Designing a minibinder for PocR

The target is the Pdu/cob regulatory protein PocR from Enterobacteriaceae.

Target sequence: MTVKMKKALRYIDAHLSDDLRLEDVASHVYLSPYYFSKLFKKYQGIGFNAWVNRQRMVSARELLCHSGWSIASIARNLGFSQTSYFCKVFRQTYQITPQAYRQQINESSRPPSI

Starting binder sequence: SQEELARIFDRLEPILLKAARRNGTPEALEAAERFSRAVEEFRRTGEPEPAIEAARRLMDIGPQ

The two are predicted to dock like this:
Amino acid sequence: MTVKMKKALRYIDAHLSDDLRLEDVASHVYLSPYYFSKLFKKYQGIGFNAWVNRQRMVSARELLCHSGWSIASIARNLGFSQTSYFCKVFRQTYQITPQAYRQQINESSRPPSI
Amino acid sequence: SQEELARIFDRLEPILLKAARRNGTPEALEAAERFSRAVEEFRRTGEPEPAIEAARRLMDIGPQ
């Protein structure tokens, strides 16, 4: 049971850029979608979709901080079909827009003039 | 720390490699291979700079 959950979490982290569905992860660990959904919430404390979005937001901050990718490209590469929804989830998670977050980082990290 | 940087690479590597495959240019694919090797070397030696450089190069190329 715990082994299946660890396998599921590893699979999720490796597929954040995909159209990742609960049914696919449940199939990967040989559980029915219904049983997997119940088990996932029991062990993780939140639902599958909320967990996936949370992991995607962690990676979003890294890409905003360390890359010059457009917000649309970050959203697409984290499995969001609509950039507006990505921005909504990001703002709900961190209480700041992706654009404002990047601007904050850039201002804090400005290289010295040479 | 070395552990924190390893976790960052664990999260970013699958994303950056997939973005490079979507880009598909020889430059993107070559940069992805260099990044993958540099992360492996970092995990073995603890030397982070080649992996940081390779990640920056790959991210500068971008998904398209």
């Amino acid at each position: 049971m715990t082994v299946k959950m660890k396998k599921a979490l590893r699979y999720i982290d490796a597929h954040l850029s995909d159209d990742l569905r609960l049914e696919d992860v449940a199939s990967h660990v040989y559980l029915s979608p219904y049983y997997f959904s119940k088990l996932f919430k029991k062990y993780q404390g939140i639902g599958f979709n909320a967990w996936v979005n949370r992991q995607r937001m962690v990676s979003a901050r890294e890409l905003l901080c360390h890359s010059g990718w457009s917000i649309a490209s970050i959203a697409r590469n984290l499995g969001f079909s609509q950039t507006s929804y990505f921005c909504k989830v990001f703002r709900q998670t961190y209480q700041i827009t992706p654009q404002a977050y990047r601007q904050q980082i850039n201002e804090s990290s400005r290289p010295p003039s040479i | 720390s070395q552990e924190e940087l390893a976790r960052i690479f664990d999260r970013l590597e699958p994303i950056l490699l997939k973005a490079a495959r979507r880009n598909g240019t020889p430059e993107a694919l070559e940069a992805a291979e260099r990044f993958s090797r540099a992360v492996e070397e970092f995990r073995r030696t603890g030397e982070p700079e080649p992996a940081i450089e390779a990640a920056r190069r790959l991210m500068d190329i971008g998904p398209q």

All the structures and outcomes described here are computed predictions, with no laboratory measurement behind them.

Trial 1. What do Lys18Asn and Ile61Val do to the starting binder?

Result: The pair is predicted to strengthen binding. In the binder's first helix, Lys18 forms a salt bridge with target Asp18, whereas the shorter, neutral asparagine rests against target Ser17. Position 61, in the third helix, makes no lasting target contact with either side chain. A compact polar residue may suit this target loop, though either mutation could be responsible. Both enter the baseline, the best design so far, on which each new trial builds.

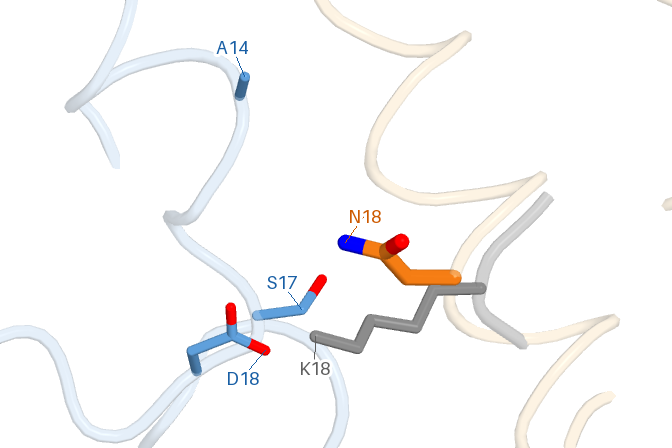
Lys18Asn beside target Ala14, Ser17 and Asp18, with the old side chain in gray, the new one in orange and target residues in blue. In every panel, a dashed line is a polar contact in that particular model; the text follows the consensus of the predictions, so the two can differ.

Trial 2. How does the baseline respond to Arg11Ala, Leu16Phe and Asp60Gly?

Result: Binding is predicted to weaken sharply, and the variant cannot be placed reliably on PocR. In the baseline, binder Arg11 lies against target Val58 and forms a salt bridge with target Glu62, while binder Leu16 meets target Trp69. Alanine cannot form that bridge, and phenylalanine may crowd the tryptophan. Binder Asp60 has no stable target contact, but glycine could loosen its helix. The baseline stays.

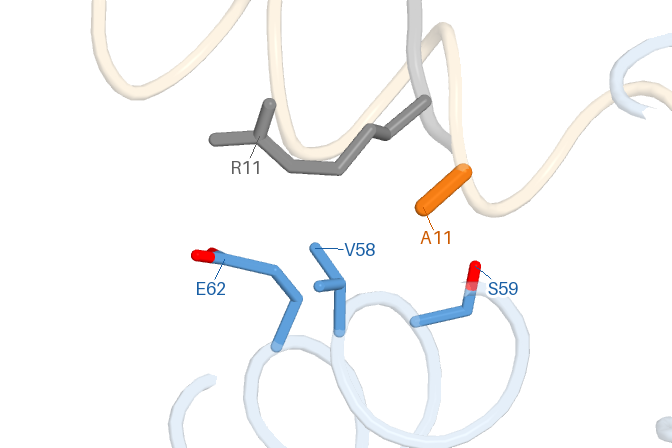
Arg11Ala with target Val58, Ser59 and Glu62.

Trial 3. What about Gln2Leu and Pro63Ala, at opposite ends of the binder?

Result: Together they are predicted to strengthen binding. Position 2 stays off the interface. Binder Pro63 sits against target Trp69, while alanine only grazes that residue and target Gly68. Lighter contact does not obviously explain a gain, although removing proline might let the third helix end more comfortably. Both mutations are carried forward.

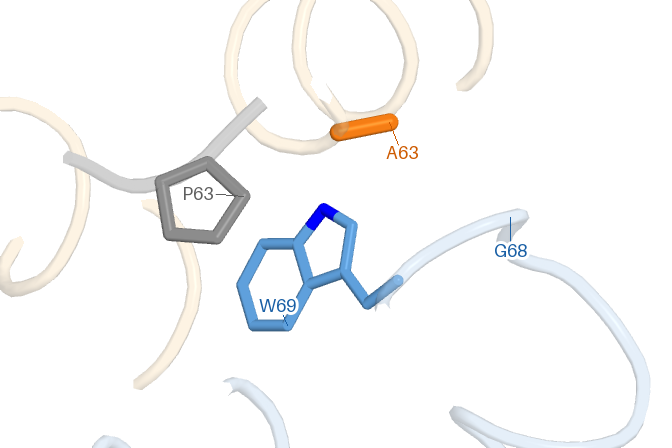
Pro63Ala near target Gly68 and Trp69, with the old binder overlaid on the new pose.

Trial 4. What happens with Glu4Asp and Leu12Pro in the first helix?

Result: This combination is predicted to weaken binding greatly, and no dependable bound structure emerges. Binder Glu4 only brushes target Ser113, but Leu12 nestles against target Glu62 and Leu63. Proline lacks both leucine's reach and the backbone hydrogen that a helix uses for hydrogen bonding, making it the likelier cause. Neither mutation is kept.

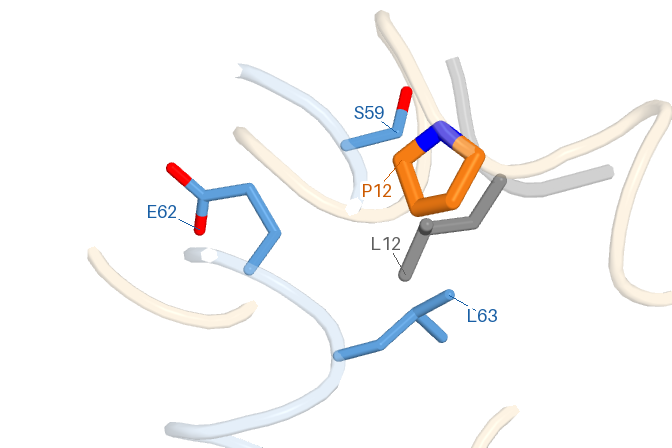
Leu12Pro with target Ser59, Glu62 and Leu63.

Trial 5. Where do Glu33Asp, Val39Ile and Pro50Glu take the design?

Result: They are predicted to strengthen binding. Positions 33 and 39 lie in the binder's second helix and position 50 in its third, and none holds a target contact before or after. Elsewhere, however, binder Arg11 gains hydrogen bonds to target Gln55, including its backbone. Replacing a helical proline or adjusting internal packing may change how the binder presents its first helix. All three mutations join the baseline.

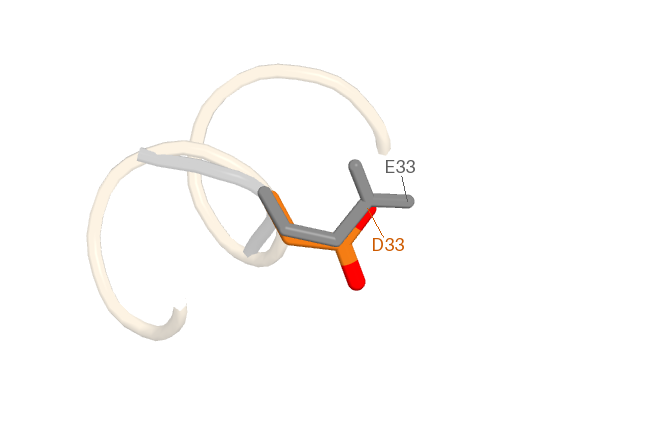
Glu33Asp, with no target residue near enough to draw.

Trial 6. What is the effect of Phe35Ala with Arg56Gln?

Result: Predicted binding weakens. Binder Arg56 leans on target Ile114 and hydrogen-bonds to its backbone, whereas the shorter glutamine only skims target His66, Ser113 and Ile114. Binder Met59 picks up contact with target Ile114, but binder Leu5 loses target Ser113. Phe35, in the binder's second helix, is outside the interface, though losing its ring could leave a gap in the fold. The baseline is unchanged.

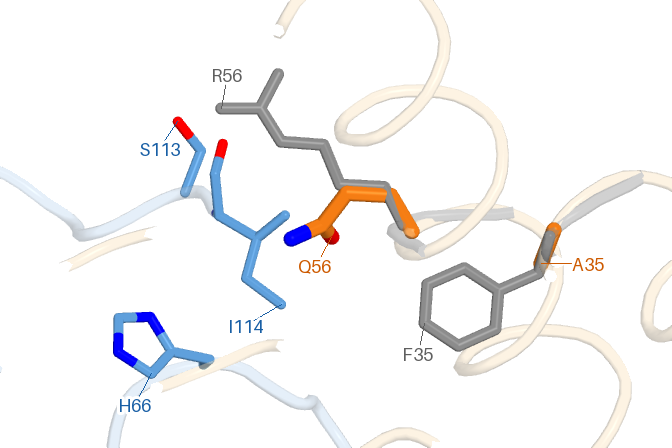
Arg56Gln and Phe35Ala, shown with target His66, Ser113 and Ile114.

Trial 7. How do Ile15Gln, Ile52Asn and Gly62Pro fare?

Result: A large loss of binding is predicted, with no trustworthy placement of the binder. In the baseline, Ile15 contacts target Trp69 and Leu78, Ile52 contacts target Ile114, and Gly62 lightly touches target Trp69 and Ser73. Polar amides are probably poor substitutes for isoleucine against hydrophobic partners, and proline may distort the end of the third helix. The effects cannot be separated, and the set is dropped.

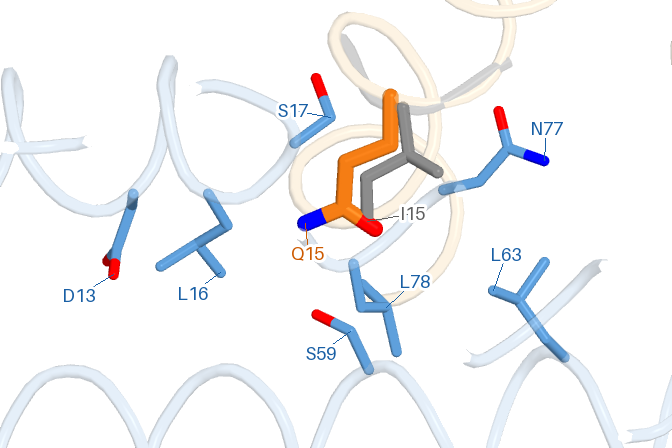
Ile15Gln overlaid on the earlier design's pose, with target Asp13, Leu16, Ser17, Ser59, Leu63, Asn77 and Leu78.

Trial 8. What follows from Leu12Met and Leu16Ala?

Result: The two are predicted to weaken binding severely, leaving the bound arrangement uncertain. The leucines sit a helical turn apart, with Leu12 against target Glu62 and Leu63, and Leu16 against target Trp69. Both replacements are nonpolar, but methionine is more flexible and alanine much smaller. This suggests that the surface needs a particular shape as well as hydrophobicity. Both leucines stay.

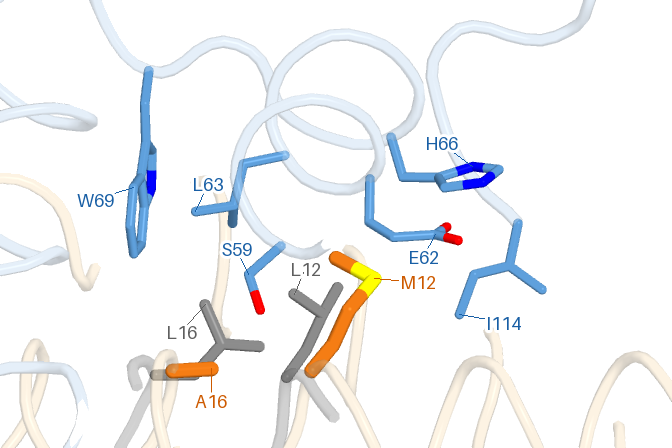
Leu12Met and Leu16Ala among target Ser59, Glu62, Leu63, His66, Trp69 and Ile114.

Trial 9. What if the first helix takes Ile8Val, Asn18His and Arg22Asn?

Result: These mutations are predicted to weaken binding. Binder Ile8 touches target His66 and Ile114, and the smaller valine keeps only the latter. Histidine at 18 remains against target Ser17 but trades asparagine's hydrogen bond there for one to target Asp18. Binder Arg22 hydrogen-bonds to target Asn77 and the backbone of target Ser17, and asparagine holds neither. Lost reach at 8 and 22 is a plausible explanation. The baseline stands.

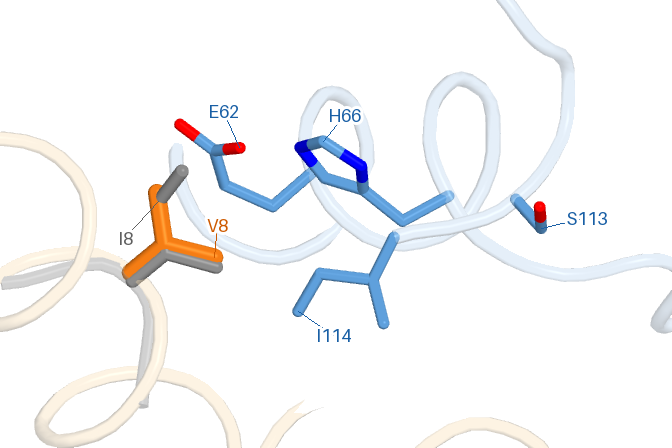
Ile8Val with target Glu62, His66, Ser113 and Ile114.

Trial 10. How does binding change with Asn18Lys, Met59Leu and Gly62Gln?

Result: It is predicted to weaken. Lysine recovers the salt bridge to target Asp18 but gives up target Ser17. Leucine at 59 preserves methionine's contacts with target His66 and Ser67 and its backbone hydrogen bond to target Trp69, and both it and binder Gln62 now press against that tryptophan. Meanwhile, binder Leu5 and Ile8 lose target Ser113 and Ile114 respectively, and binder Arg11 loses its bond to the backbone of target Gln55. The local gains may come at the cost of the first helix's fit. Nothing is carried forward.

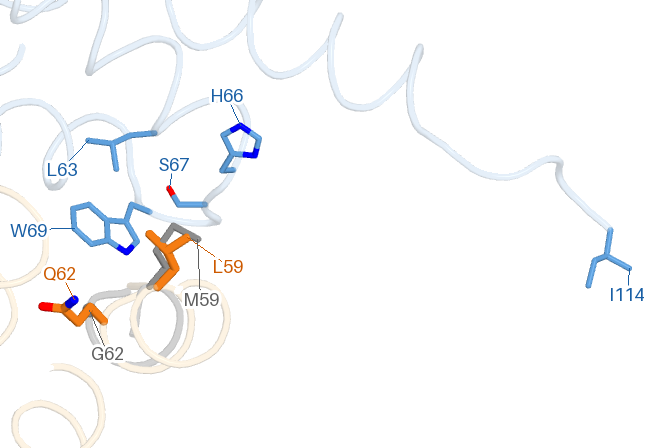
Met59Leu and Gly62Gln with target Leu63, His66, Ser67, Trp69 and Ile114.

Trial 11. What comes of pairing Leu12Arg with Asn18Ser?

Result: Much weaker binding is predicted. Arginine replaces leucine's packing against target Glu62 and Leu63 with a salt bridge to that glutamate, which binder Arg11 now pairs with too. Serine at 18 loses the hydrogen bond to target Ser17, making only glancing contact with it and target Asn77. Binder Leu5 and Ile8 also lose their packing on the target. The new salt bridges apparently cannot make up for these losses, and the variant is set aside.

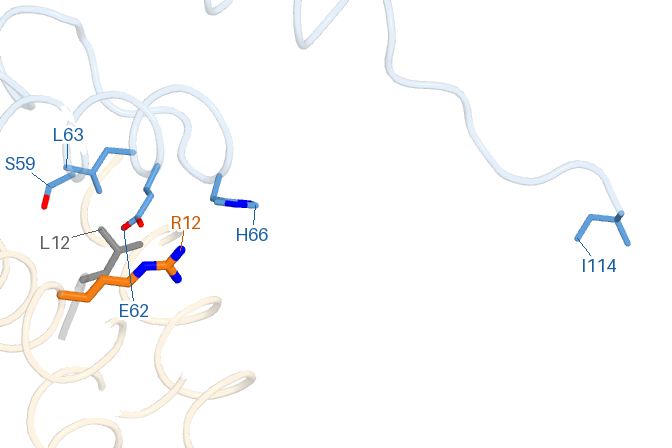
Leu12Arg with target Ser59, Glu62, Leu63, His66 and Ile114.

Trial 12. What do the charge reversals Arg11Glu and Arg56Glu do?

Result: They are predicted to weaken binding substantially. Glutamate at 11 still lies against target Val58 and Ser59 but lacks arginine's hydrogen bonds to target Gln55 and Ser59. At 56, contact with target Ile114 disappears, consistent with a carboxylate being unable to donate a hydrogen bond as arginine does. Binder Leu5 and Ile8 again lose their partners, so the disturbance seems to spread. The baseline keeps both arginines.

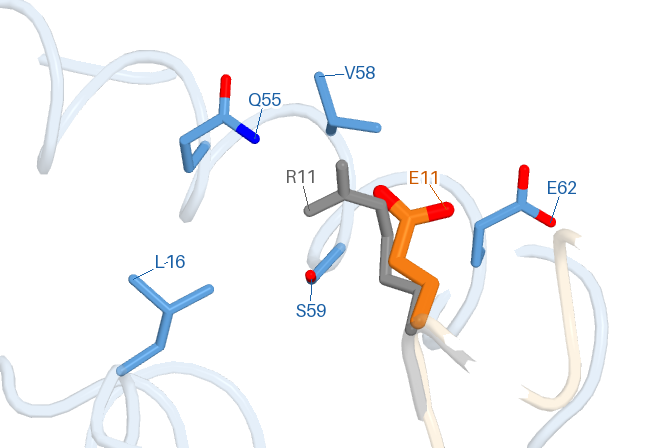
Arg11Glu with target Leu16, Gln55, Val58, Ser59 and Glu62.

Trial 13. How does the design fare with Ile8Arg and Gly62Tyr?

Result: Predicted binding falls steeply. Arginine at 8 gives up target His66 but forms a salt bridge with target Glu62 and a hydrogen bond to the backbone of target Ile114. Tyrosine at 62 settles against target Trp69. However, binder Leu5 loses target Ser113, and binder Arg11 loses its hydrogen bonds to target Gln55 while gaining contact with target Asp13. The larger side chains may push the binder out of its preferred position. Neither is retained.

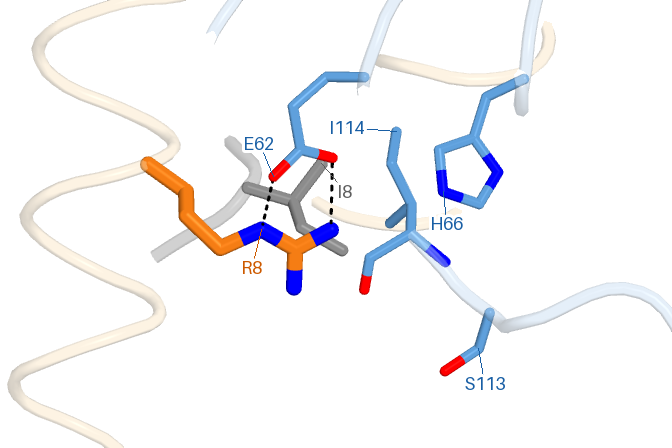
Ile8Arg beside target Glu62, His66, Ser113 and Ile114.

Trial 14. What about Glu13Phe in the first helix and Ser36Ala in the second?

Result: This pair is predicted to weaken binding. Neither position engages PocR consistently before or after mutation, so the contacts do not explain the result. The baseline remains as it is.

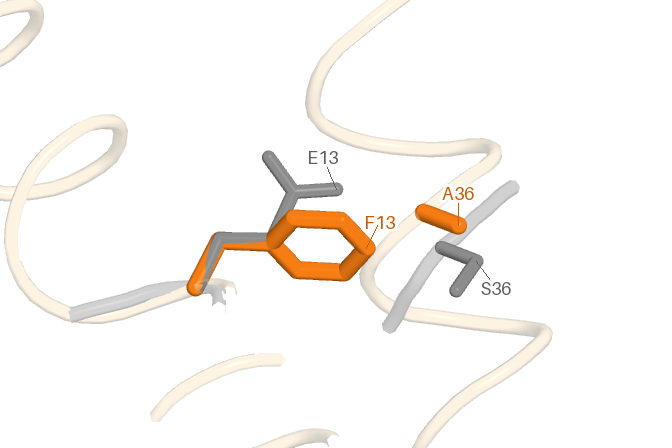
Glu13Phe and Ser36Ala, with no target residue close enough to show.

Trial 15. What changes with Glu4Tyr and Ile52Asp?

Result: The prediction is for weaker binding. Position 4 exchanges a faint contact with target Ser113 for faint ones with target Glu62 and His66. Aspartate at 52 loses isoleucine's contact with target Ile114, and binder Arg56 loses its hydrogen bond there. Binder Leu5 also leaves target Ser113, while binder Ile8 trades target His66 for Glu62. As in trial 7, a polar residue at 52 probably suits the target's isoleucine poorly. Both mutations are discarded.

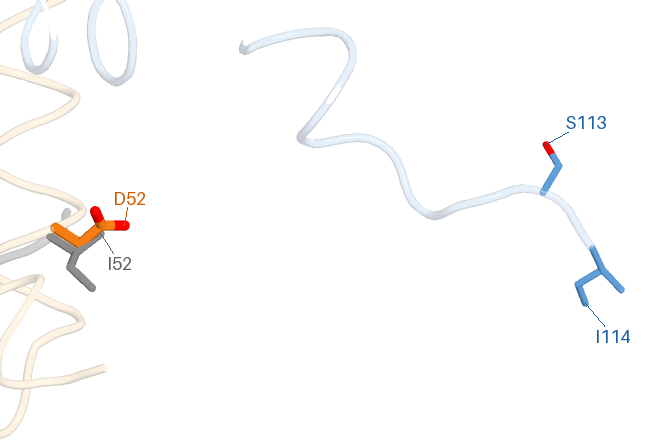
Ile52Asp with target Ser113 and Ile114.

Trial 16. What happens when Glu4Asp accompanies Arg11Glu?

Result: Binding is predicted to weaken. Aspartate at 4 no longer reaches target Ser113. Glutamate at 11 stays against target Val58 and Ser59 and hydrogen-bonds to the serine, but the bonds to target Gln55 are gone, and binder Ile8 loses target His66. The drop is smaller than in trial 12, which shares Arg11Glu, suggesting that Arg56Glu adds to the loss there. The baseline holds.

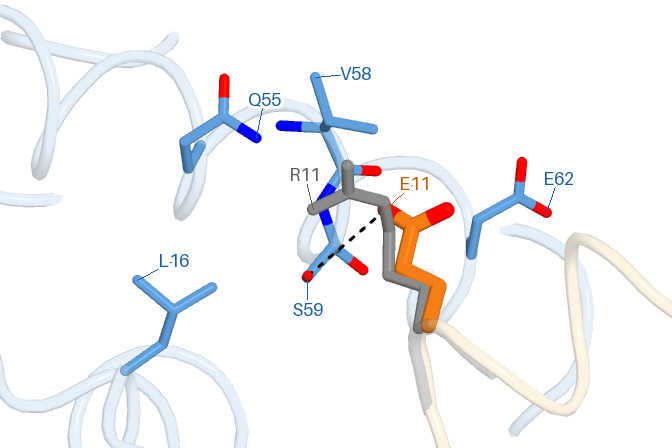
Arg11Glu alongside target Leu16, Gln55, Val58, Ser59 and Glu62.

Trial 17. What is the effect of Leu12Asp and Arg56Pro?

Result: They are predicted to weaken binding drastically, and no reliable complex is obtained. Aspartate would put a negative charge where leucine meets the target's acidic Glu62 and hydrophobic Leu63. Proline would remove arginine's hydrogen bond to target Ile114 and could kink the third helix. Either might account for the loss, and neither is kept.

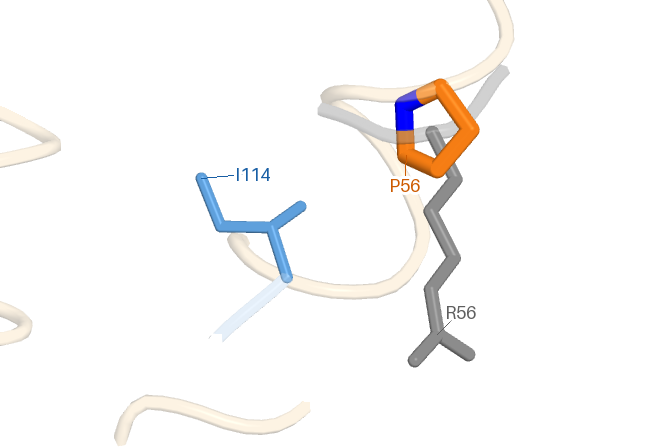
Arg56Pro overlaid on the earlier design's pose, with target Ile114.

The best design is the baseline reached in trial 5, carrying Gln2Leu, Lys18Asn, Glu33Asp, Val39Ile, Pro50Glu, Ile61Val and Pro63Ala. It is predicted to bind much more strongly than the starting binder, and its interface is modelled with confidence.

Final binder sequence: SLEELARIFDRLEPILLNAARRNGTPEALEAADRFSRAIEEFRRTGEPEEAIEAARRLMDVGAQ

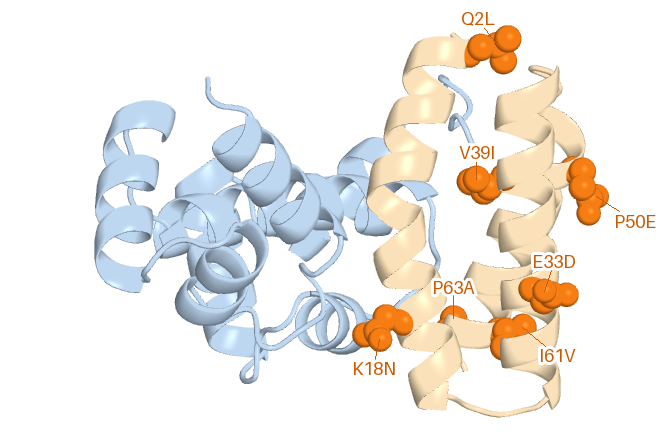
The final complex, with PocR in pale blue, the binder in pale orange and the side chains that differ from the start as orange spheres.

Against PocR, the predictions favor a closely fitted hydrophobic face on the binder's first helix. Leu12 meets target Glu62 and Leu63, while binder Ile15, Leu16 and Ala19 gather around target Trp69, with Ile15 also reaching target Leu78. Binder Leu5, Ile8, Phe9 and Ile52 form another nonpolar cluster around target Ile114. From the third helix, Met59 lies against target His66 and Ser67 and makes a backbone hydrogen bond to target Trp69.

Around this core, the predictions favor hydrogen-bond donors with suitable reach: arginine at 11 for target Gln55 and Ser59, at 22 for target Ser17 and Asn77, and at 56 for the backbone of target Ile114, plus the shorter asparagine at 18 for target Ser17. Positions outside the interface also appear to matter, perhaps through the binder's fold.

The predictions argue against introducing prolines into the helices, putting polar or charged residues at binder positions 8, 12, 15 and 52, and shortening or reversing the charge of the interface arginines. Because every trial combines mutations, these preferences are inferences from the pattern as a whole. That pattern favors preserving the overall fit over adding a salt bridge or a bulky contact that displaces existing ones.